# Side-chain substitutions in a minibinder against a DUF2007 domain-containing protein

The target, a DUF2007 domain-containing protein from Gammaproteobacteria, had the sequence: MKLVYTHESKILVDSVRLLLEENGISTTLRNEFSSSAVGELSPIDTWPEVWVDEHSYLRATKVIDAMNSQIEERAWRCSGCGEENEATFEICWNCLKERVE

The starting design, a three-helix minibinder of 94 residues, had the sequence: NIMLEKAIRKLIKELKILISILKIVKEGREKGDPEYSEEIVATIRKKIAAALLKIVIRFEKIIKKMGPSKKAKKLRKEFEKENEKIIKLVRALQ

The predicted pose of the binder on its target:
Amino acid sequence: MKLVYTHESKILVDSVRLLLEENGISTTLRNEFSSSAVGELSPIDTWPEVWVDEHSYLRATKVIDAMNSQIEERAWRCSGCGEENEATFEICWNCLKERVE
Amino acid sequence: NIMLEKAIRKLIKELKILISILKIVKEGREKGDPEYSEEIVATIRKKIAAALLKIVIRFEKIIKKMGPSKKAKKLRKEFEKENEKIIKLVRALQ
Repeated sequence: MKLVYTHESKILVDSVRLLLEENGISTTLRNEFSSSAVGELSPIDTWPEVWVDEHSYLRATKVIDAMNSQIEERAWRCSGCGEENEATFEICWNCLKERVE
Repeated sequence: NIMLEKAIRKLIKELKILISILKIVKEGREKGDPEYSEEIVATIRKKIAAALLKIVIRFEKIIKKMGPSKKAKKLRKEFEKENEKIIKLVRALQ
């Protein structure tokens, strides 16, 4: 098995796992409860991890990379006010008009 | 920051739309509606999983820009509640 994704955000890791599974890639989640520990007796804070079989690793990486490419597009210009917005905003931060594709 | 909060609330609204779609699909399956074949439902689950991941990525970037605060913590809690509903509904349709 190989590690394909890890992040401090549990919801992000859970969402990656769901996407991989819906694309026919079996996953194993590790460290899913590390953040629920109370006190100093827990392991050092470890991020949740998504693992796949070695034969699925390249396909899993491609699915994740395709999603990141969509999120890392260029900044966009609001059609309503002309304000430049970061690619991650779905609405203009200046006038709140929705992004036009 | 009021602009960042509005962006987060829009993402939460998008999650609620996905939940509404999933509930319609679940009800259609339970009624035996032939439009919701296993193949159609699997396609819907795949599309929703992709949309969910995009929304979560955007959320994490925006909430990080807000920085730590009581408001950011409240918004994260609200977002996570809706996110958990989606994951549960998608898995129920598997």

The site on the target comprised a helical face running from Ile11 to Asn23, a second stretch around Met67, and loops between Glu86 and Arg99. The binder's second and third helices lay against the helical face, and its first helix lay beside the loops. All structures and outcomes were computed by comparing predicted complexes, and none was measured. In each trial, one or two binder residues were substituted in the running best, which was initially the starting design.

## 1. Positions 45 and 94

With arginine 45 to glutamine and glutamine 94 to lysine, the predicted interaction was undermined, and the starting design was kept. Both original residues had engaged the target's Glu22, Arg45 through packing and a salt bridge, and Gln94 through a hydrogen bond. Gln45 only grazed that glutamate, Lys94 found no lasting partner, and the binder's Lys46 lost its hydrogen bond to the target's Asn23. The weakened hold on Glu22 was a plausible cause, although the two substitutions could not be separated.

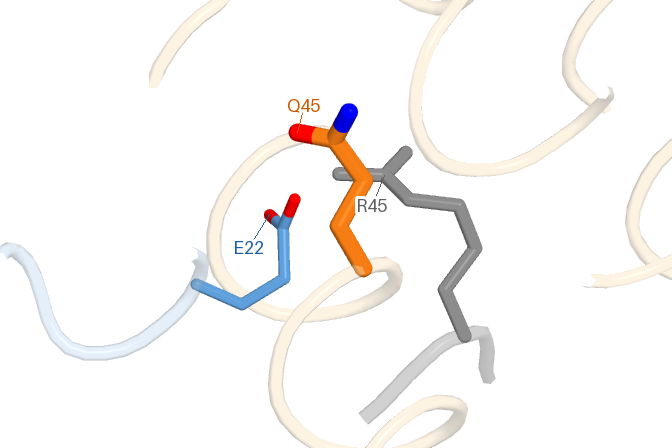
Arginine 45 to glutamine beside the target's Glu22, with the old side chain in gray, the new one in orange and the target in blue. Only one of the repeated predictions is pictured each time, with dashes for its possible hydrogen bonds; the description keeps to bonds found in a majority of the models.

## 2. Position 43

Threonine 43 to arginine was predicted to enhance affinity and gave a new running best. The threonine, on the second helix, had made no persistent contact with the target, whereas the arginine formed a salt bridge with the target's Glu98. Its length and positive charge apparently recruited an acidic loop residue that threonine could not reach, even though the binder's Lys54 now lay near the like-charged Arg99 of the target.

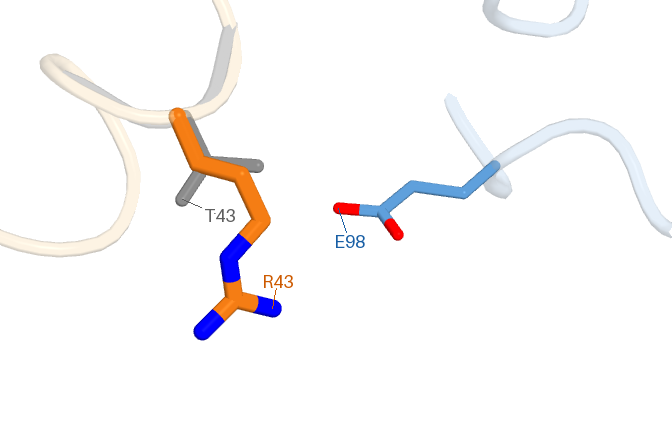
Threonine 43 to arginine with the target's Glu98, the old binder laid onto the new pose.

## 3. Position 45

Introducing arginine 45 to glutamate lowered predicted binding greatly, and the variant was discarded. The salt bridge with the target's Glu22 gave way to two neighbouring negative charges, and the binder's Asn83 ceased to pack against the target's Ile11. Turning an attraction into a repulsion probably accounted for the size of the loss.

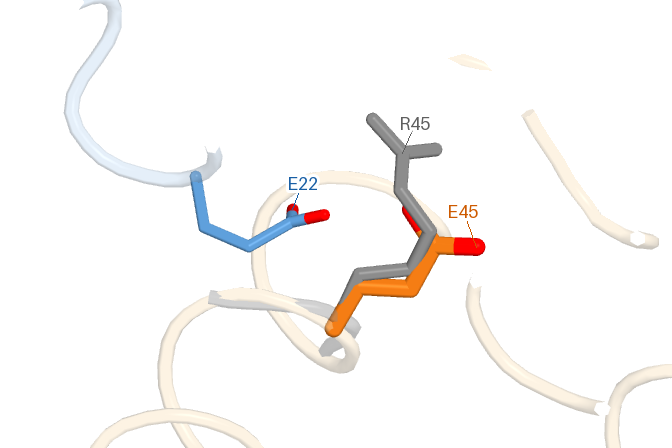
Arginine 45 to glutamate with the target's Glu22, the old binder laid onto the new pose.

## 4. Position 10

Lysine 10 to glutamine, in the binder's first helix, weakened modelled binding and was not retained. The neutral amide did not replace the lysine's salt bridge with the target's Glu86, and the pose shifted. The binder's Glu14 lost its contacts with Glu86 and Thr88 of the target, while binder residues 1, 4 and 7 gained contacts with the target's Trp93 or Phe89. The salt bridge may therefore have helped to position this helix.

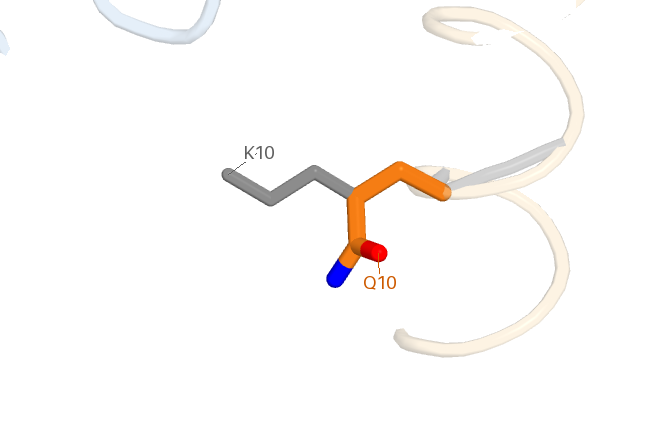
Lysine 10 to glutamine, the old binder laid onto the new pose, with no target residue near enough to be drawn.

## 5. Positions 43 and 56

Arginine 43 to glutamate, together with valine 56 to leucine, gave reason to expect much weaker binding, and the pair was rejected. The variant could not be placed reliably on the target. Arg43 had paired with the target's Glu98, and Val56 had packed against its Ile11 and Leu12. Charge repulsion at the first position or crowding at the second could have been responsible.

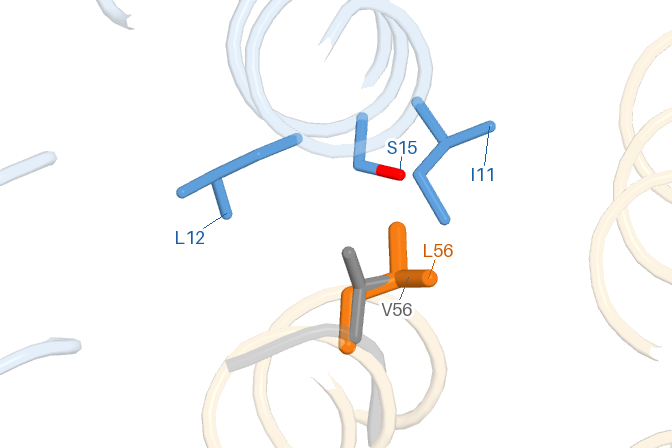
Valine 56 to leucine with the target's Ile11, Leu12 and Ser15, the variant laid onto the earlier design's pose.

## 6. Position 49

With alanine 49 to leucine, the computed interaction was severely undermined, and the alanine was kept. Its methyl group had sat against Leu18, Leu19 and Glu22 of the target, and the leucine variant had no well-defined binding mode. Although leucine matched the largely hydrophobic surroundings, the helices probably approached too closely here to admit it.

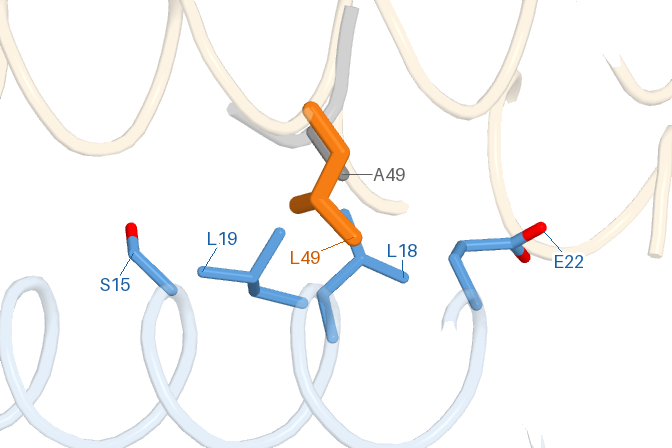
Alanine 49 to leucine with the target's Ser15, Leu18, Leu19 and Glu22, the variant laid onto the earlier design's pose.

## 7. Position 1

Asparagine 1 to serine was predicted to be about neutral for affinity and was not adopted. Neither residue made a sustained contact with the target, as was reasonable for a small polar side chain at the end of the chain.

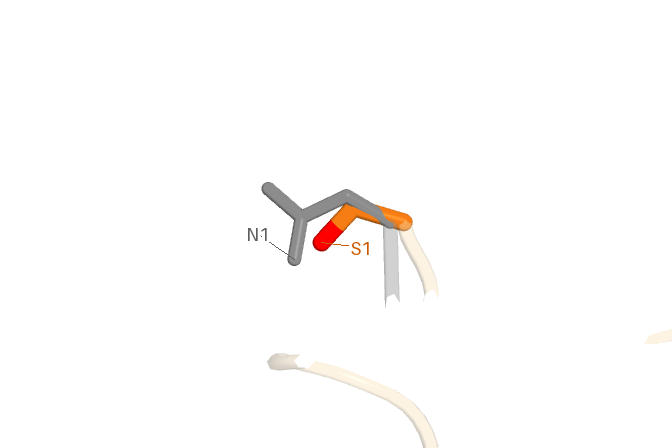
Asparagine 1 to serine, with no target residue near enough to be drawn.

## 8. Position 83

Introducing asparagine 83 to histidine raised predicted binding, and the variant became the running best. The asparagine, on the third helix, had only packed against the target's Ile11. Histidine kept that packing and added hydrogen bonds to the Ile11 backbone and to the target's Ser15, so its polar ring seemed well suited to a spot offering both nonpolar surface and bonding partners. Elsewhere, the binder's Lys54 and Ile87 gained packing against the target's Gln70 and Leu18, respectively, while its Arg58 lost a hydrogen bond to the backbone of the target's Glu72.

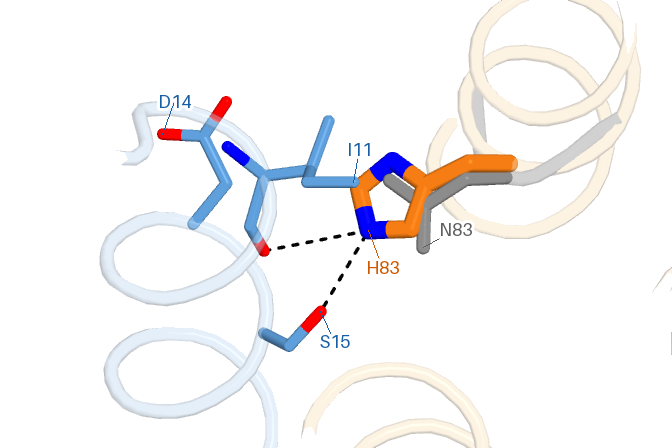
Asparagine 83 to histidine with the target's Ile11, Asp14 and Ser15.

## 9. Position 94

Glutamine 94 to leucine, at the binder's C terminus, weakened modelled binding and was set aside. Leucine could not reproduce the hydrogen bond to the target's Glu22 and made no stable contact of its own. A new salt bridge between the binder's Lys54 and the target's Glu73 apparently did not compensate. As with lysine in trial 1, loss of the amide's contact accompanied a poorer prediction.

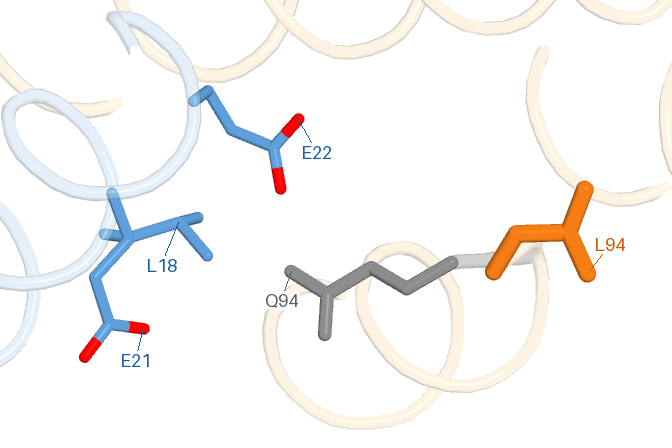
Glutamine 94 to leucine with the target's Leu18, Glu21 and Glu22.

## 10. Position 45

There was reason to expect that arginine 45 to valine made binding weaker, and the arginine stayed. Valine still packed against the target's Glu22 but could form no salt bridge. Taken with trials 1 and 3, this suggested that the position needed positive charge, and that removing the charge cost less than reversing it.

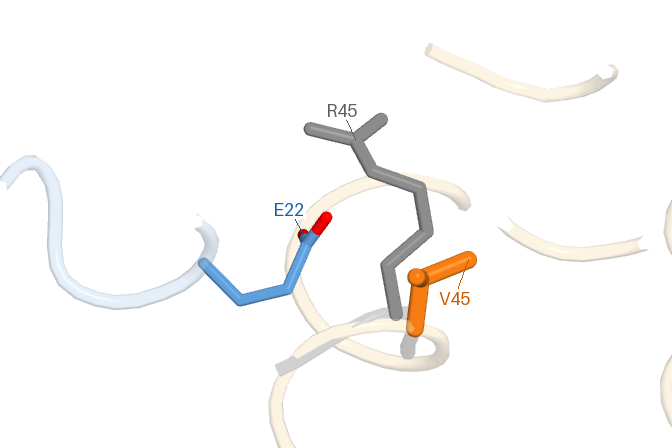
Arginine 45 to valine with the target's Glu22.

## 11. Position 51

With alanine 51 to proline, the predicted interaction was undermined, and the substitution was dropped. Alanine had only brushed Thr88, Phe89 and Glu90 of the target, whereas proline packed against the first two. The contacts therefore did not explain the result. Proline lacks a backbone amide hydrogen and may have strained the second helix.

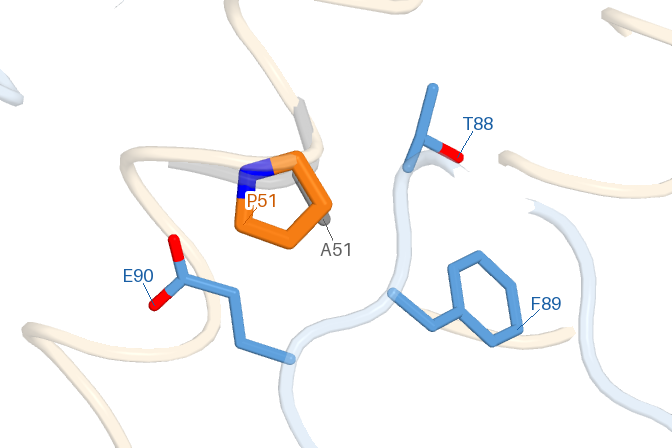
Alanine 51 to proline with the target's Thr88, Phe89 and Glu90.

## 12. Positions 21 and 58

Isoleucine 21 to leucine and arginine 58 to lysine were together predicted to be roughly neutral for affinity, and neither was carried forward. Leu21 covered the same hydrophobic patch as the isoleucine, formed by the target's Ile91, Trp93 and Leu96. Lys58 maintained packing against the target's Thr88 and also reached its Ile71. Both substitutions preserved the character of the side chain, which probably explained the tolerance.

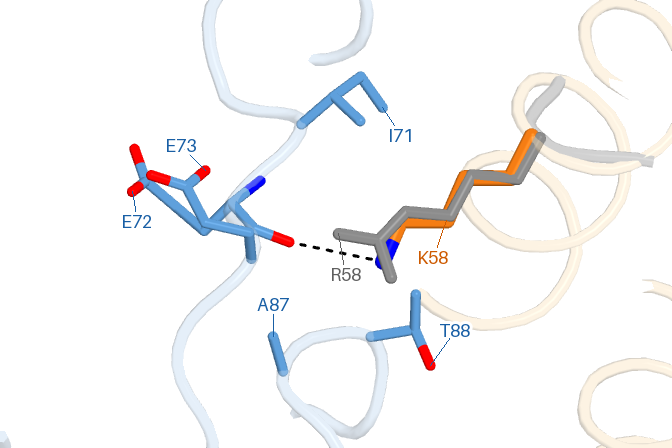
Arginine 58 to lysine with the target's Ile71, Glu72, Glu73, Ala87 and Thr88.

## 13. Positions 45 and 56

Introducing arginine 45 to asparagine with valine 56 to methionine lowered predicted binding sharply, and the running best was unchanged. No dependable placement on the target emerged. Asparagine removed the charge that had paired with the target's Glu22, and methionine put a longer chain where valine had met the target's Ile11 and Leu12. As in trial 5, a larger residue at position 56 came with a second substitution, so its own effect remained uncertain.

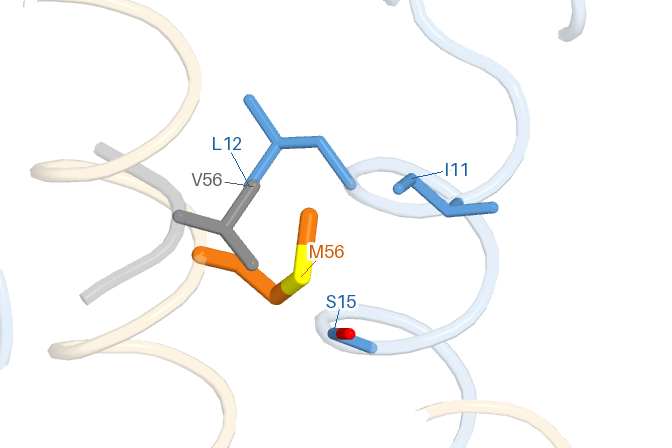
Valine 56 to methionine with the target's Ile11, Leu12 and Ser15.

## 14. Positions 24 and 51

Isoleucine 24 to arginine and alanine 51 to serine together strengthened modelled binding, and both entered the running best. Ile24 had made only glancing contact with the target's Leu96, whereas Arg24 hydrogen-bonded to the backbone of the target's Asn94. Ser51 turned another marginal contact into a hydrogen bond, with the backbone of the target's Glu90. The binder's Ile44 also gained packing against the target's Ile91, while its Lys54 left the target's Gln70. Loops often expose backbone groups, which may have favored these polar side chains, but neither substitution could be credited alone.

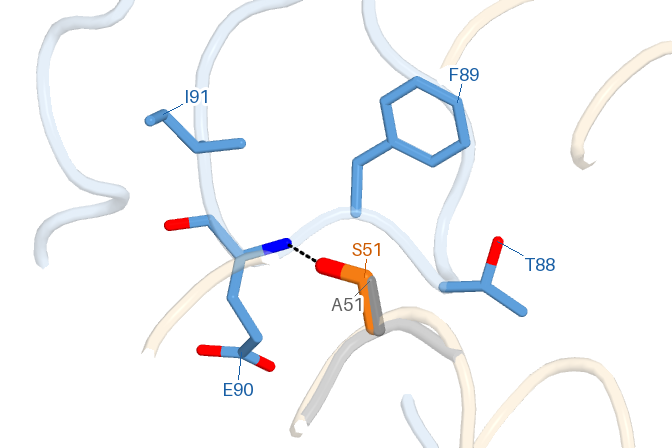
Alanine 51 to serine with the target's Thr88, Phe89, Glu90 and Ile91.

## 15. Position 46

Lysine 46 to methionine was expected to make binding neither appreciably stronger nor weaker, and the lysine was kept. Its hydrogen bond and packing with the target's Asn23 were exchanged for packing against the target's Glu22. That hydrogen bond thus appeared replaceable, making its loss a less likely explanation for trial 1.

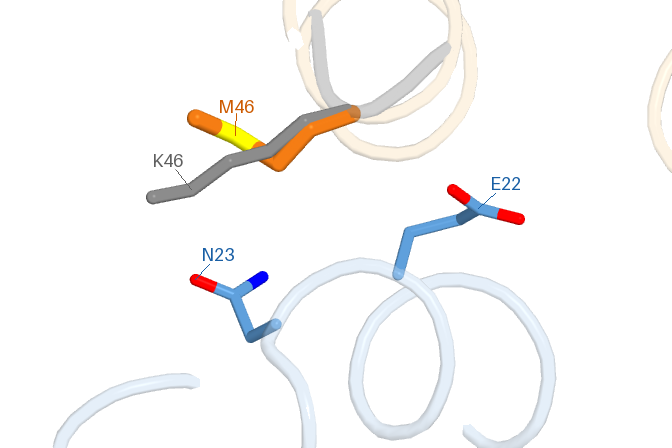
Lysine 46 to methionine with the target's Glu22 and Asn23.

## 16. Position 90

With valine 90 to alanine, the computed interaction was essentially undisturbed, and the variant was not taken up. Valine had packed against the target's Leu18 and Glu22, and the shorter alanine reached only Leu18. New packing between the binder's Leu52 and the target's Ser15 may have offset the difference.

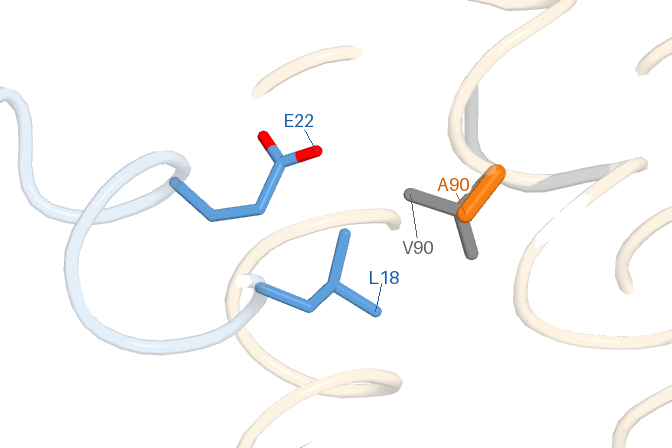
Valine 90 to alanine with the target's Leu18 and Glu22.

## 17. Position 47

Lysine 47 to arginine was predicted to be close to neutral for affinity and did not displace the running best. Both residues packed against the target's Glu90, Ile91 and Glu98, and arginine added salt bridges to the two glutamates. These new contacts brought no evident benefit, perhaps because lysine had already supplied positive charge to this acidic patch.

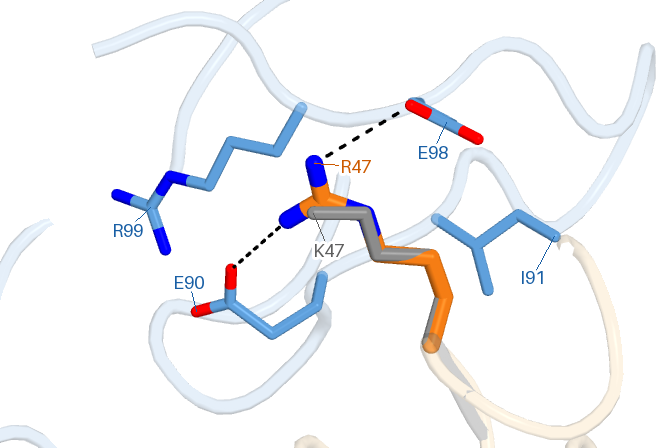
Lysine 47 to arginine with the target's Glu90, Ile91, Glu98 and Arg99.

## 18. Position 55

Introducing isoleucine 55 to valine left predicted binding largely intact, and the isoleucine remained. Both branched side chains packed against the target's Thr88, so the extra carbon of isoleucine seemed to contribute little.

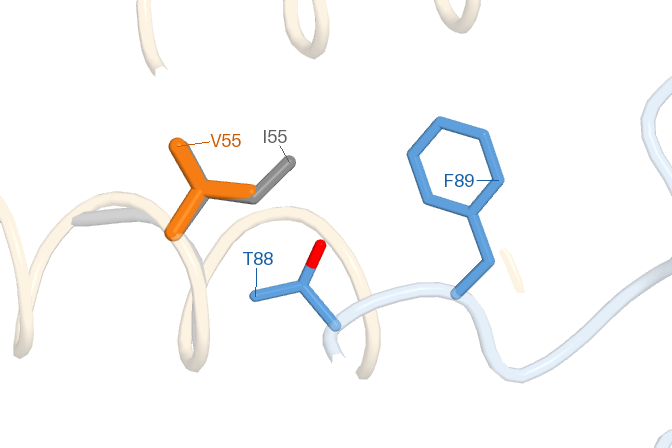
Isoleucine 55 to valine with the target's Thr88 and Phe89.

## 19. Positions 24 and 50

Arginine 24 to leucine, combined with alanine 50 to aspartate, weakened modelled binding and was rejected. Leu24 lost the hydrogen bond to the backbone of the target's Asn94 and, like the original isoleucine, scarcely met the target's Leu96. Asp50 packed against the target's Glu90 as alanine had, but brought an acid next to an acid. The binder's Lys46 and Ser51 gained contacts, while its Glu60 and Val90 lost packing against the target's Leu12 and Glu22, respectively. Either substitution could have caused the decline.

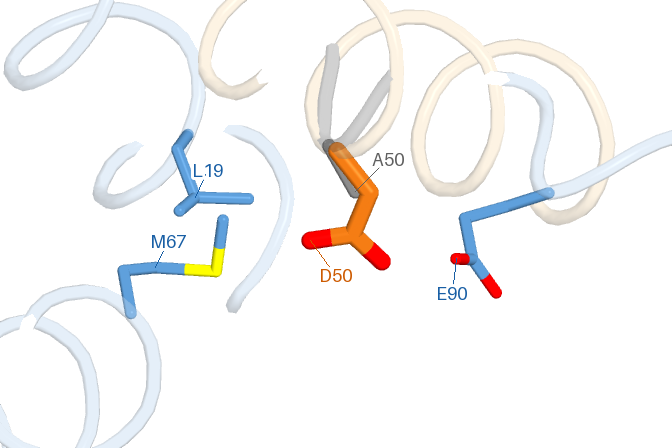
Alanine 50 to aspartate with the target's Leu19, Met67 and Glu90.

## The final design

The best design overall came from trial 14 and had the sequence: NIMLEKAIRKLIKELKILISILKRVKEGREKGDPEYSEEIVARIRKKIAASLLKIVIRFEKIIKKMGPSKKAKKLRKEFEKEHEKIIKLVRALQ

It carried threonine 43 to arginine, asparagine 83 to histidine, isoleucine 24 to arginine and alanine 51 to serine. Its interface was modelled with confidence, and its predicted binding was far better than that of the starting design.

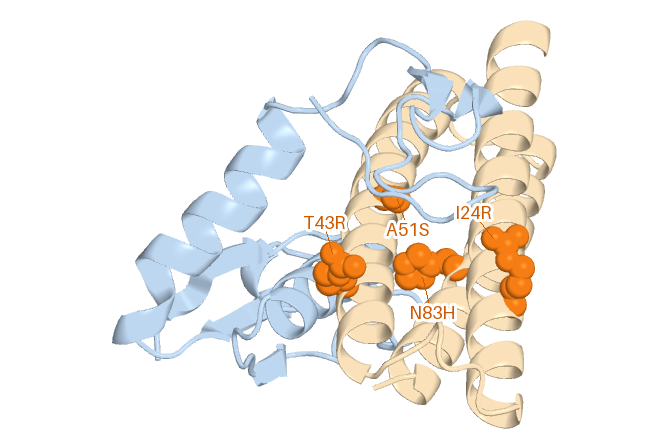
The final complex, with the target in pale blue, the binder in pale orange and the side chains that differ from the start as orange spheres.

## What the target favored

The predictions favored a close-fitting nonpolar centre bordered by charged and hydrogen-bonding side chains. On the target's helical face, the binder's Ala49, Leu53 and Val56 supplied the packing, with position 49 apparently needing to stay small. Histidine at position 83 suited the target's Ile11 and Ser15. The binder's Ile17, Leu18 and Ile21 covered the target's Phe89, Trp93 and Leu96.

Around this centre, positive residues were favored at binder positions 10, 43 and 45, facing the target's Glu86, Glu98 and Glu22, respectively, as was glutamine at position 94, which also bonded to Glu22. Arg24 and Ser51 of the binder were favored as a pair, each bonding to the backbone of a target loop. Binder positions 1, 46, 47, 55 and 90, and 21 with 58, tolerated the substitutions tried.

The predictions argued against removing or reversing the charge at position 45, neutralizing position 10, adding bulk at position 49 and placing proline at position 51. Larger residues at position 56 and acids at positions 43 and 50 were also suspect, although each was tested only alongside another substitution.